The target is the alkaline proteinase inhibitor/outer membrane lipoprotein Omp19 domain-containing protein from an Alphaproteobacteria bacterium.

Target sequence: MRFGTTALLVLLGGGATLAQAPLDLDAVDPAMVADFLGDWTILNADGSKSCKVTLSREPTIGGMVIDIDPDCGKAFPVMNGVASWRLLEDWEIVLADATKKSLIHFTTPDNAYVAEPEMDGITTIVKMGSGLEN

Starting minibinder sequence: QRILARHLRALFRQFENNPDMSFEELLAAAQDIVKEMLDEGSEDYDEFMEKLDELSEKLEDLEDDDEERFEAAREFFEDFAEKLEAQ

Here is the predicted structure of the unmutated complex.
């Protein structure tokens, strides 16, 4: 049957992107969402560049409101294109551009928020006060 | 209005860094942002739409001068974002 062979190729090649859906904020414990709110530091690999962002629950185009320190774009030019943030169903953080496209995706293996792909040297985002920021 | 200003600044930055995005797509996206974030009929909404139409006509008049078209669009987005931030 062609379906078995085609399914293997489609699963590997992905004709339909199975990108994770935005988290349904009304369907989850609000305390879990609240743990993401507040000040975070974006860092490069060795911590030599950093900048502060503030993640808020207030809705806006593409997700929720993000406040970005004015100097972030100097450290990481891609940050000048960020307009909003959102959470995915697996609790990963996305920073989105003005047309709602994912611009930076932070995956969460073992509570480390690691950027994929790396853009402008951005490697991680860490919650301020966690002891992981520089 | 600082949130709207951020979206407009981010949109122009996206346009700067995306060679596949046309001026027509830039203006349509800006219109969509404003329609979502400002009340139709408000003073800022009407001013934005009027100035957007003026920019569109200017870009048509400059169709053979990409550098001047780009600068006209930059000035439009910067000026309107600055106005919003001053409120």
């Amino acid at each position: 049957m062609r379906f078995g062979t085609t399914a293997l190729l489609v699963l590997l090649g992905g004709g339909a992107t199975l990108a994770q859906a935005p988290l349904d904020l009304d369907a989850v414990d609000p305390a879990m969402v609240a743990d993401f709110l507040g000040d975070w530091t974006i860092l490069n690999a060795d911590g030599s560049k950093s900048c502060k962002v503030t993640l808020s629950r207030e809705p806006t185009i593409g997700g929720m409101v993000i406040d970005i320190d004015p100097d972030c774009g100097k450290a990481f030019p891609v940050m000048n294109g960020v307009a909003s943030w959102r959470l995915l169903e697996d609790w990963e953080i996305v920073l989105a551009d003005a047309t709602k496209k994912s611009l930076i995706h932070f995956t969460t293996p073992d509570n480390a928020y690691v950027a994929e792909p790396e853009m402008d040297g951005i490697t991680t985002i860490v919650k301020m006060g966690s002891g992981l920021e520089n | 209005q600082r949130i709207l200003a951020r979206h407009l600044r981010a949109l122009f930055r996206q346009f700067e860094n995306n060679p596949d995005m046309s001026f027509e797509e830039l203006l349509a996206a800006a219109q969509d942002i404003v329609k979502e974030m400002l009340d139709e009929g408000s003073e800022d909404y009407d001013e934005f739409m009027e100035k957007l139409d003026e920019l569109s006509e200017k870009l048509e008049d400059l169709e053979d001068d990409d550098e001047e078209r780009f600068e006209a669009a930059r000035e439009f987005f910067e000026d309107f974002a600055e106005k919003l931030e001053a409120q």

All structures and binding effects here are computed, and it would take experiments to confirm them.

## Mutant 1: positions 6 and 33

Glutamate in place of Arg6, together with valine in place of Ile33, is predicted to weaken binding greatly relative to the template (the best design so far, here the starting sequence). In the template, Arg6 on the binder's first helix rests against target Ile68 and Ala83, while Ile33 on the second helix meets target Ile61.

The mutant has no reliable bound pose, so any explanation is an inference. Glutamate puts a negative charge near the target's Asp67, and the shorter valine may cover Ile61 less well. Either substitution could be responsible.

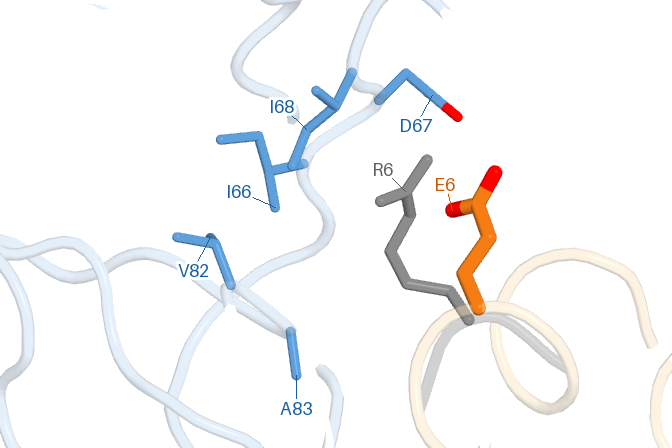
Glutamate in place of Arg6, with the mutant overlaid on the template's pose near target Asp67, Ile68 and Ala83, showing the old side chain in gray, the new one in orange and target residues in blue. Here and below, any dashes link polar atoms that lie close in one sampled model; some don't hold up in repeat predictions, and the text doesn't count them.

## Mutant 2: position 2

With lysine in place of Arg2, computed binding goes down sharply. Arg2, near the start of the first helix, forms a salt bridge with target Asp67. Lysine keeps the positive charge, yet the mutant cannot be placed on the target with confidence. Charge alone seems insufficient, perhaps because arginine reaches farther and its guanidinium group can offer a carboxylate paired hydrogen bonds.

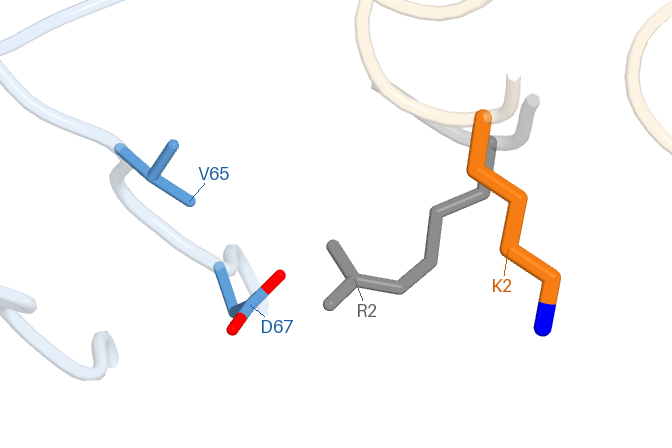
Lysine in place of Arg2, beside target Val65 and Asp67.

## Mutant 3: position 11

Methionine in place of Leu11 is expected to hurt a great deal. Leu11 lies on the first helix and sits against target Ala98, whereas the mutant yields no trustworthy complex. Both side chains are hydrophobic, so the difference may be shape: compact, branched leucine could fit against a small alanine better than a longer, more flexible chain does.

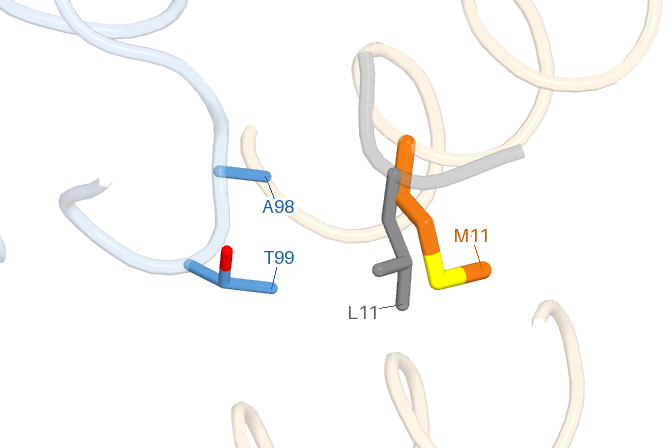
Methionine in place of Leu11, near target Ala98 and Thr99.

## Mutant 4: position 11

Proline in place of Leu11 is far inferior by the score. The modelled binding mode becomes uncertain, leaving no dependable counterpart to the leucine's contact with target Ala98. Proline lacks the backbone NH needed for helical hydrogen bonding, so it probably distorts the first helix as well as giving up the leucine's fit.

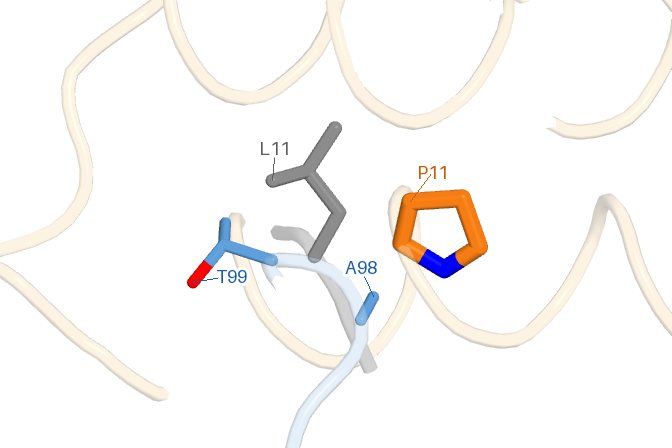
Proline in place of Leu11, near target Ala98 and Thr99.

## Mutant 5: position 10

Glutamine in place of Ala10 is predicted to weaken binding. The alanine, in the middle of the first helix, lies against target Gly81 and Ala83, while glutamine keeps only Ala83. Elsewhere, binder His7 gains a hydrogen bond to the backbone of target Ala98, and binder Arg13 gains one to Asn80. However, Arg2 loses its salt bridge to target Asp67, Arg6 leaves Ile68 and Arg13 leaves Gly81.

Small residues facing each other let two backbones come close. A larger side chain here plausibly shifts the helix, at a cost the new hydrogen bonds do not repay.

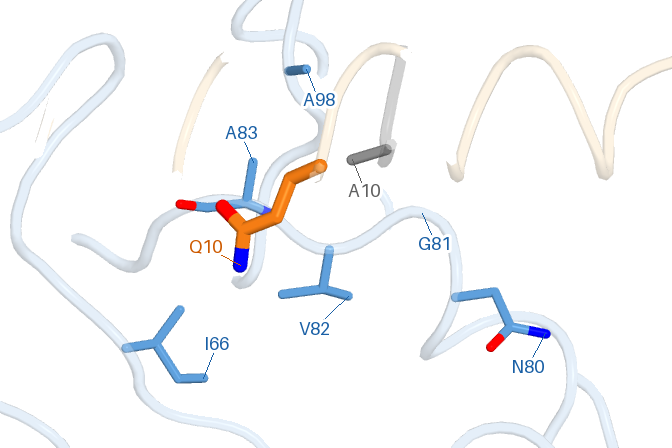
Glutamine in place of Ala10, with target residues including Asn80, Gly81, Ala83 and Ala98.

## Mutant 6: positions 2 and 9

With phenylalanine in place of Arg2 and glutamate in place of Arg9, computed binding goes down. Phenylalanine cannot reproduce the salt bridge to target Asp67, and Arg9 only grazes target Asn80 in the template. Neither new side chain holds a lasting contact.

Binder Arg6 takes over the pairing with Asp67 but gives up target Ile68. Binder Ile3 also loses target Val65, and His7 loses its hydrogen bond to Thr60. New contacts with target Ala98 and the Asn80 backbone apparently do not compensate. Losing Arg2 is a likely cause, given mutant 2, though the glutamate may contribute.

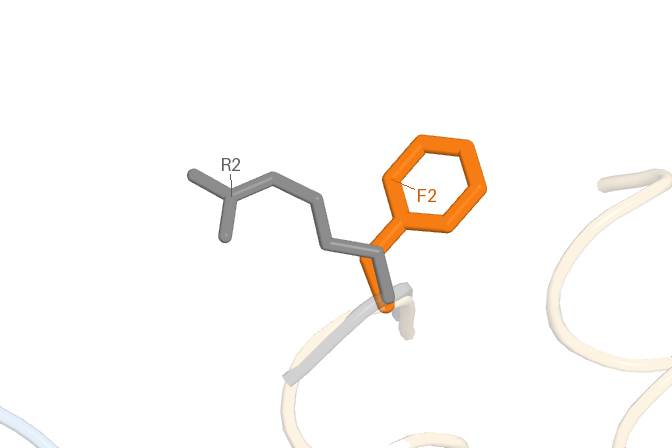
Phenylalanine in place of Arg2, with the template overlaid on the mutant's pose and no target residue close enough to draw.

## Mutant 7: positions 3 and 6

Phenylalanine in place of Ile3, combined with leucine in place of Arg6, is expected to hurt severely. In the template, Ile3 touches target Val65 and Arg6 spans target Ile68 and Ala83. The mutant has no credible pose to compare. The aromatic ring may be too bulky, or leucine may lack arginine's reach and its favorable charge near Asp67, but the two effects cannot be separated.

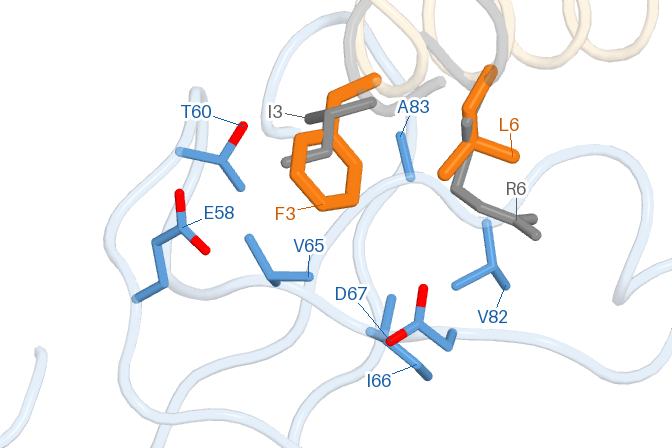
Leucine in place of Arg6 and phenylalanine in place of Ile3, with target residues including Thr60, Val65, Asp67 and Ala83.

## Mutant 8: position 29

Histidine in place of Ala29 is predicted to strengthen binding greatly. Ala29, on the second helix, makes no consistent contact with the target, while the histidine reaches across to lie against target Thr99. Its ring probably fills space that a methyl group leaves empty, extending the interface while the existing contacts stay in place. This mutant becomes the template.

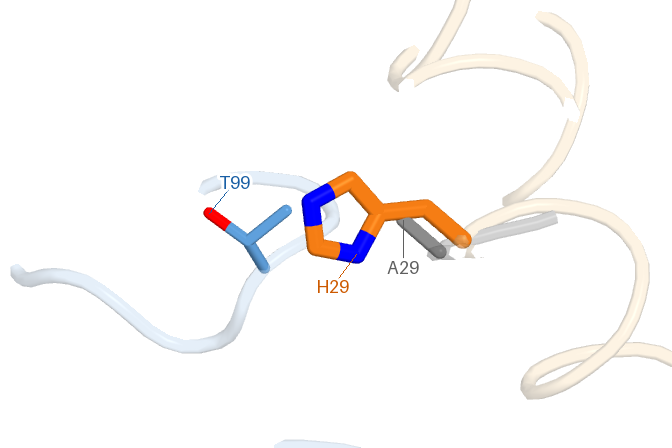
Histidine in place of Ala29, beside target Thr99.

## Mutant 9: position 70

Glutamate in place of Phe70 leaves computed binding about the same. This position is on the fourth helix, and neither residue engages the target, which probably explains why so drastic a chemical change matters little. The result does not establish whether the binder's own stability changes. The template keeps Phe70.

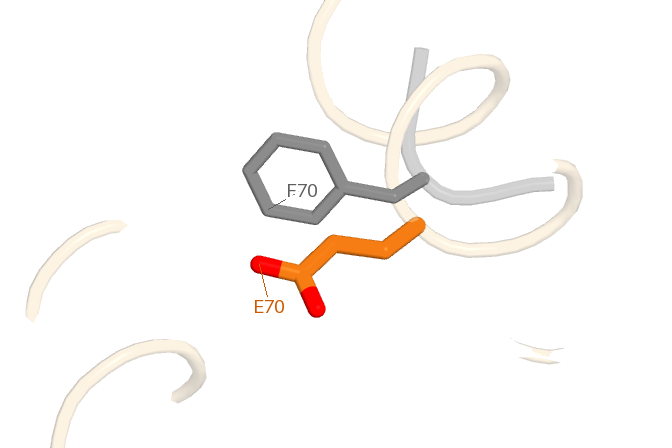
Glutamate in place of Phe70, with no target residue close enough to draw.

## Mutant 10: position 37

With isoleucine in place of Met37, computed binding goes down steeply. Both residues contact target Ile61 from the second helix, so the visible differences lie elsewhere. The first helix loses the salt bridge from Arg2 to target Asp67, along with the contacts of Arg6 with Ile68 and Ala10 with Gly81. In exchange, binder His7 meets target Ala98, Arg13 bonds to the Asn80 backbone, and Glu36 forms a salt bridge with Lys100.

Methionine's flexible, unbranched chain may adapt to Ile61 in a way that isoleucine cannot without repositioning the binder.

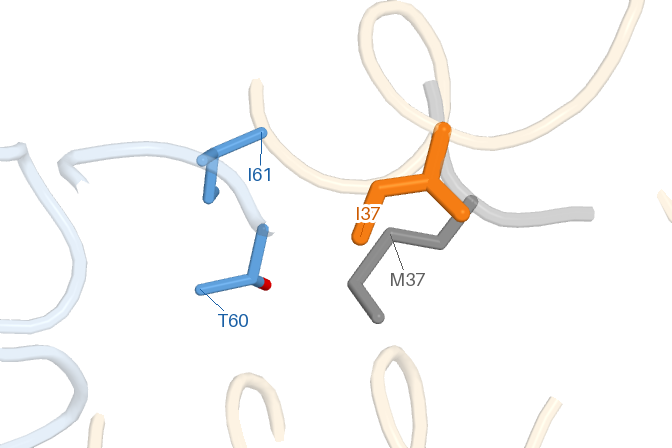
Isoleucine in place of Met37, near target Thr60 and Ile61.

## Mutant 11: positions 6 and 29

Asparagine in place of Arg6, with leucine in place of His29, is far inferior by the score. The template uses Arg6 against target Ile68 and Ala83, and His29 against target Thr99. No convincing complex emerges for the mutant. Asparagine is short and uncharged, and leucine lacks histidine's flat, polar ring, so either could matter. Every mutant replacing Arg6 has fared badly, but always alongside a second substitution.

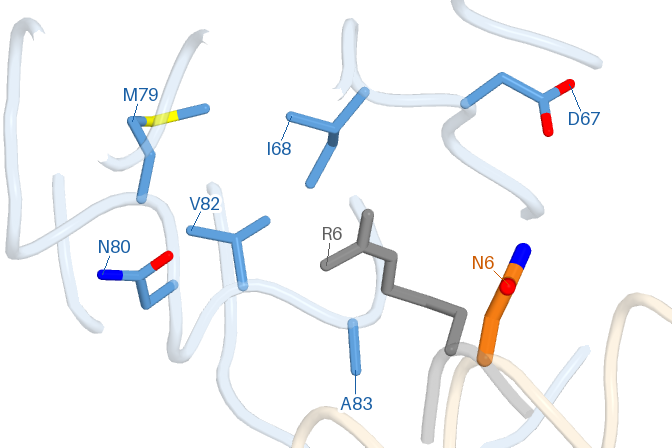
Asparagine in place of Arg6, with target residues including Asp67, Ile68, Val82 and Ala83.

## Mutant 12: position 36

Phenylalanine in place of Glu36 is expected to hurt. Old and new side chains both lean on target Ile61 from the second helix, so the contacts do not explain the result. One possibility is that glutamate suits the nearby positive charge of target Lys100, while its methylene groups already supply enough nonpolar surface for Ile61.

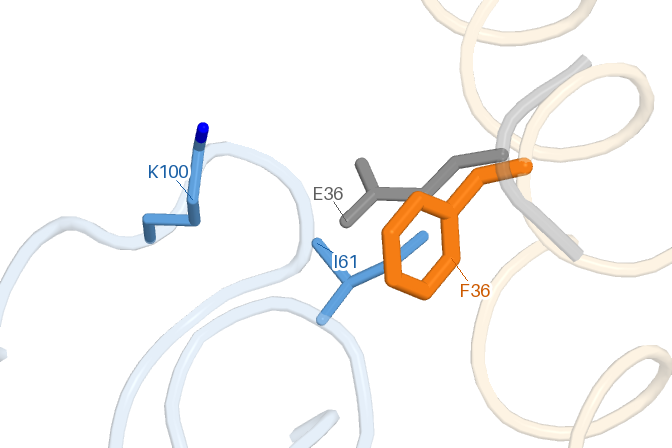
Phenylalanine in place of Glu36, near target Ile61 and Lys100.

## Mutant 13: positions 13 and 14

With tyrosine in place of Arg13 and threonine in place of Gln14, computed binding goes up. Arg13, toward the end of the first helix, contacts target Asn80 and Gly81. Tyrosine keeps both, adds Pro77 and Val78, and forms a hydrogen bond to the Pro77 backbone. Meanwhile, the hydrogen bonds from Gln14 to target Asp97 and Thr99 disappear, and the shorter threonine only brushes Gly81 and Asp97.

Tyrosine appears suited to this helical patch, offering a ring for the nonpolar side chains and a hydroxyl for the backbone. Still, neither substitution is tested alone, so the gain belongs to the pair. Both join His29 in the new template.

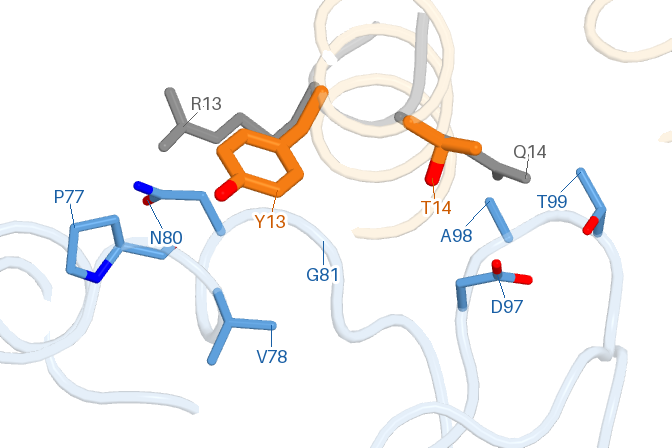
Tyrosine in place of Arg13 and threonine in place of Gln14, with target residues including Pro77, Val78, Asn80, Gly81, Asp97 and Thr99.

## Mutant 14: position 37

Tryptophan in place of Met37 is predicted to weaken binding. The large ring keeps the contact with target Ile61 and adds Thr60, and binder Glu36 gains a salt bridge to target Lys100. However, binder Arg6 loses target Ala83. As with isoleucine here, a stiffer side chain seems to disturb the seating of the first helix, and extra local contacts do not make up for it.

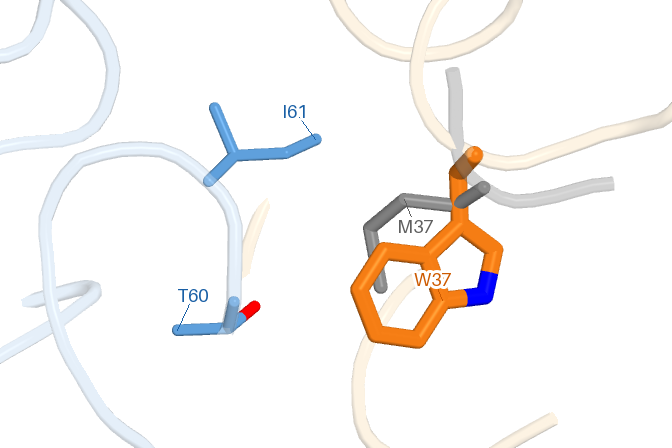
Tryptophan in place of Met37, near target Thr60 and Ile61.

## Mutant 15: positions 59 and 66

Valine in place of Leu59, together with glutamate in place of Asp66, is roughly level with the template by the score. These positions lie on the third and fourth helices and have no persistent target contact before or after. Both substitutions are conservative, and neither is carried forward.

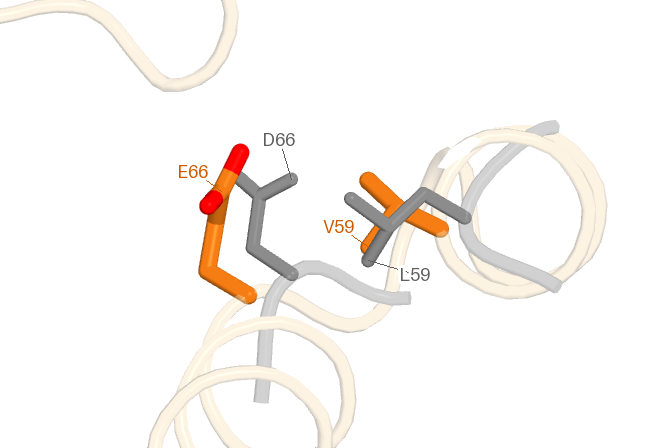
Valine in place of Leu59 and glutamate in place of Asp66, with no target residue close enough to draw.

## Mutant 16: position 66

Glutamate in place of Asp66, on its own, is expected to make little difference. The binder keeps its charge at this position, which stays out of the interface. Binder His7 trades a hydrogen bond to the backbone of target Ile61 for one to the backbone of Ala83 and loses contact with Thr60, apparently an even exchange. The template is unchanged.

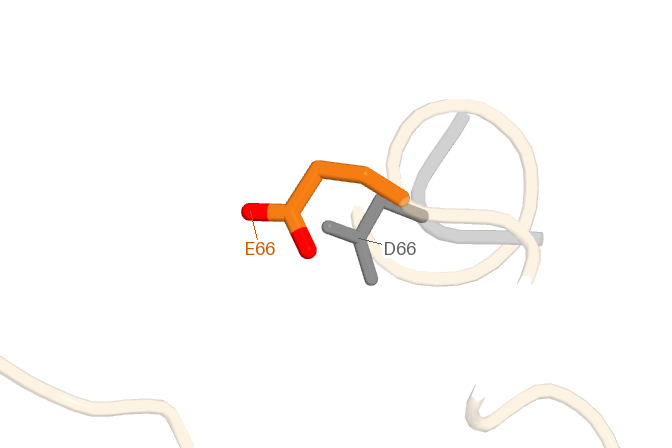
Glutamate in place of Asp66, with no target residue close enough to draw.

## The final design and what the target favors

The best design overall is mutant 13, which carries His29, Tyr13 and Thr14. Its predicted binding is far stronger than that of the starting design, and its interface is modelled with confidence.

Final sequence: QRILARHLRALFYTFENNPDMSFEELLAHAQDIVKEMLDEGSEDYDEFMEKLDELSEKLEDLEDDDEERFEAAREFFEDFAEKLEAQ

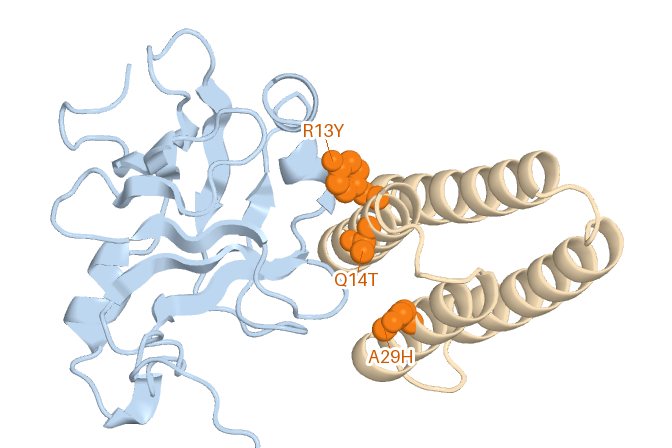
The whole final complex, with the target in pale blue, the binder in pale orange and side chains that differ from the start as orange spheres.

The predictions favor a binder whose first helix carries most of the interface. It presents Arg2 to target Asp67, Ile3 to Val65, and the long Arg6 to Ile68, Ala83 and the Val82 backbone. Binder His7, never varied, meets target Thr60, Ile61 and Ala83. A small residue is favored at position 10, opposite target Gly81 and Ala83, and leucine at position 11, opposite Ala98. Tyr13, paired with Thr14, extends coverage to target Pro77 and Val78.

On the second helix, the predictions favor histidine at position 29 to reach target Thr99, with Ile33, Glu36 and a flexible Met37 gathered around target Ile61. They argue against replacing Arg2, even with lysine, and probably against replacing Arg6. They also disfavor glutamine at position 10, methionine or proline at 11, phenylalanine at 36, and branched or bulky residues at 37. Added contacts are expected to help most when the first helix stays seated, while the substitutions tried on the third and fourth helices offer no computed gain.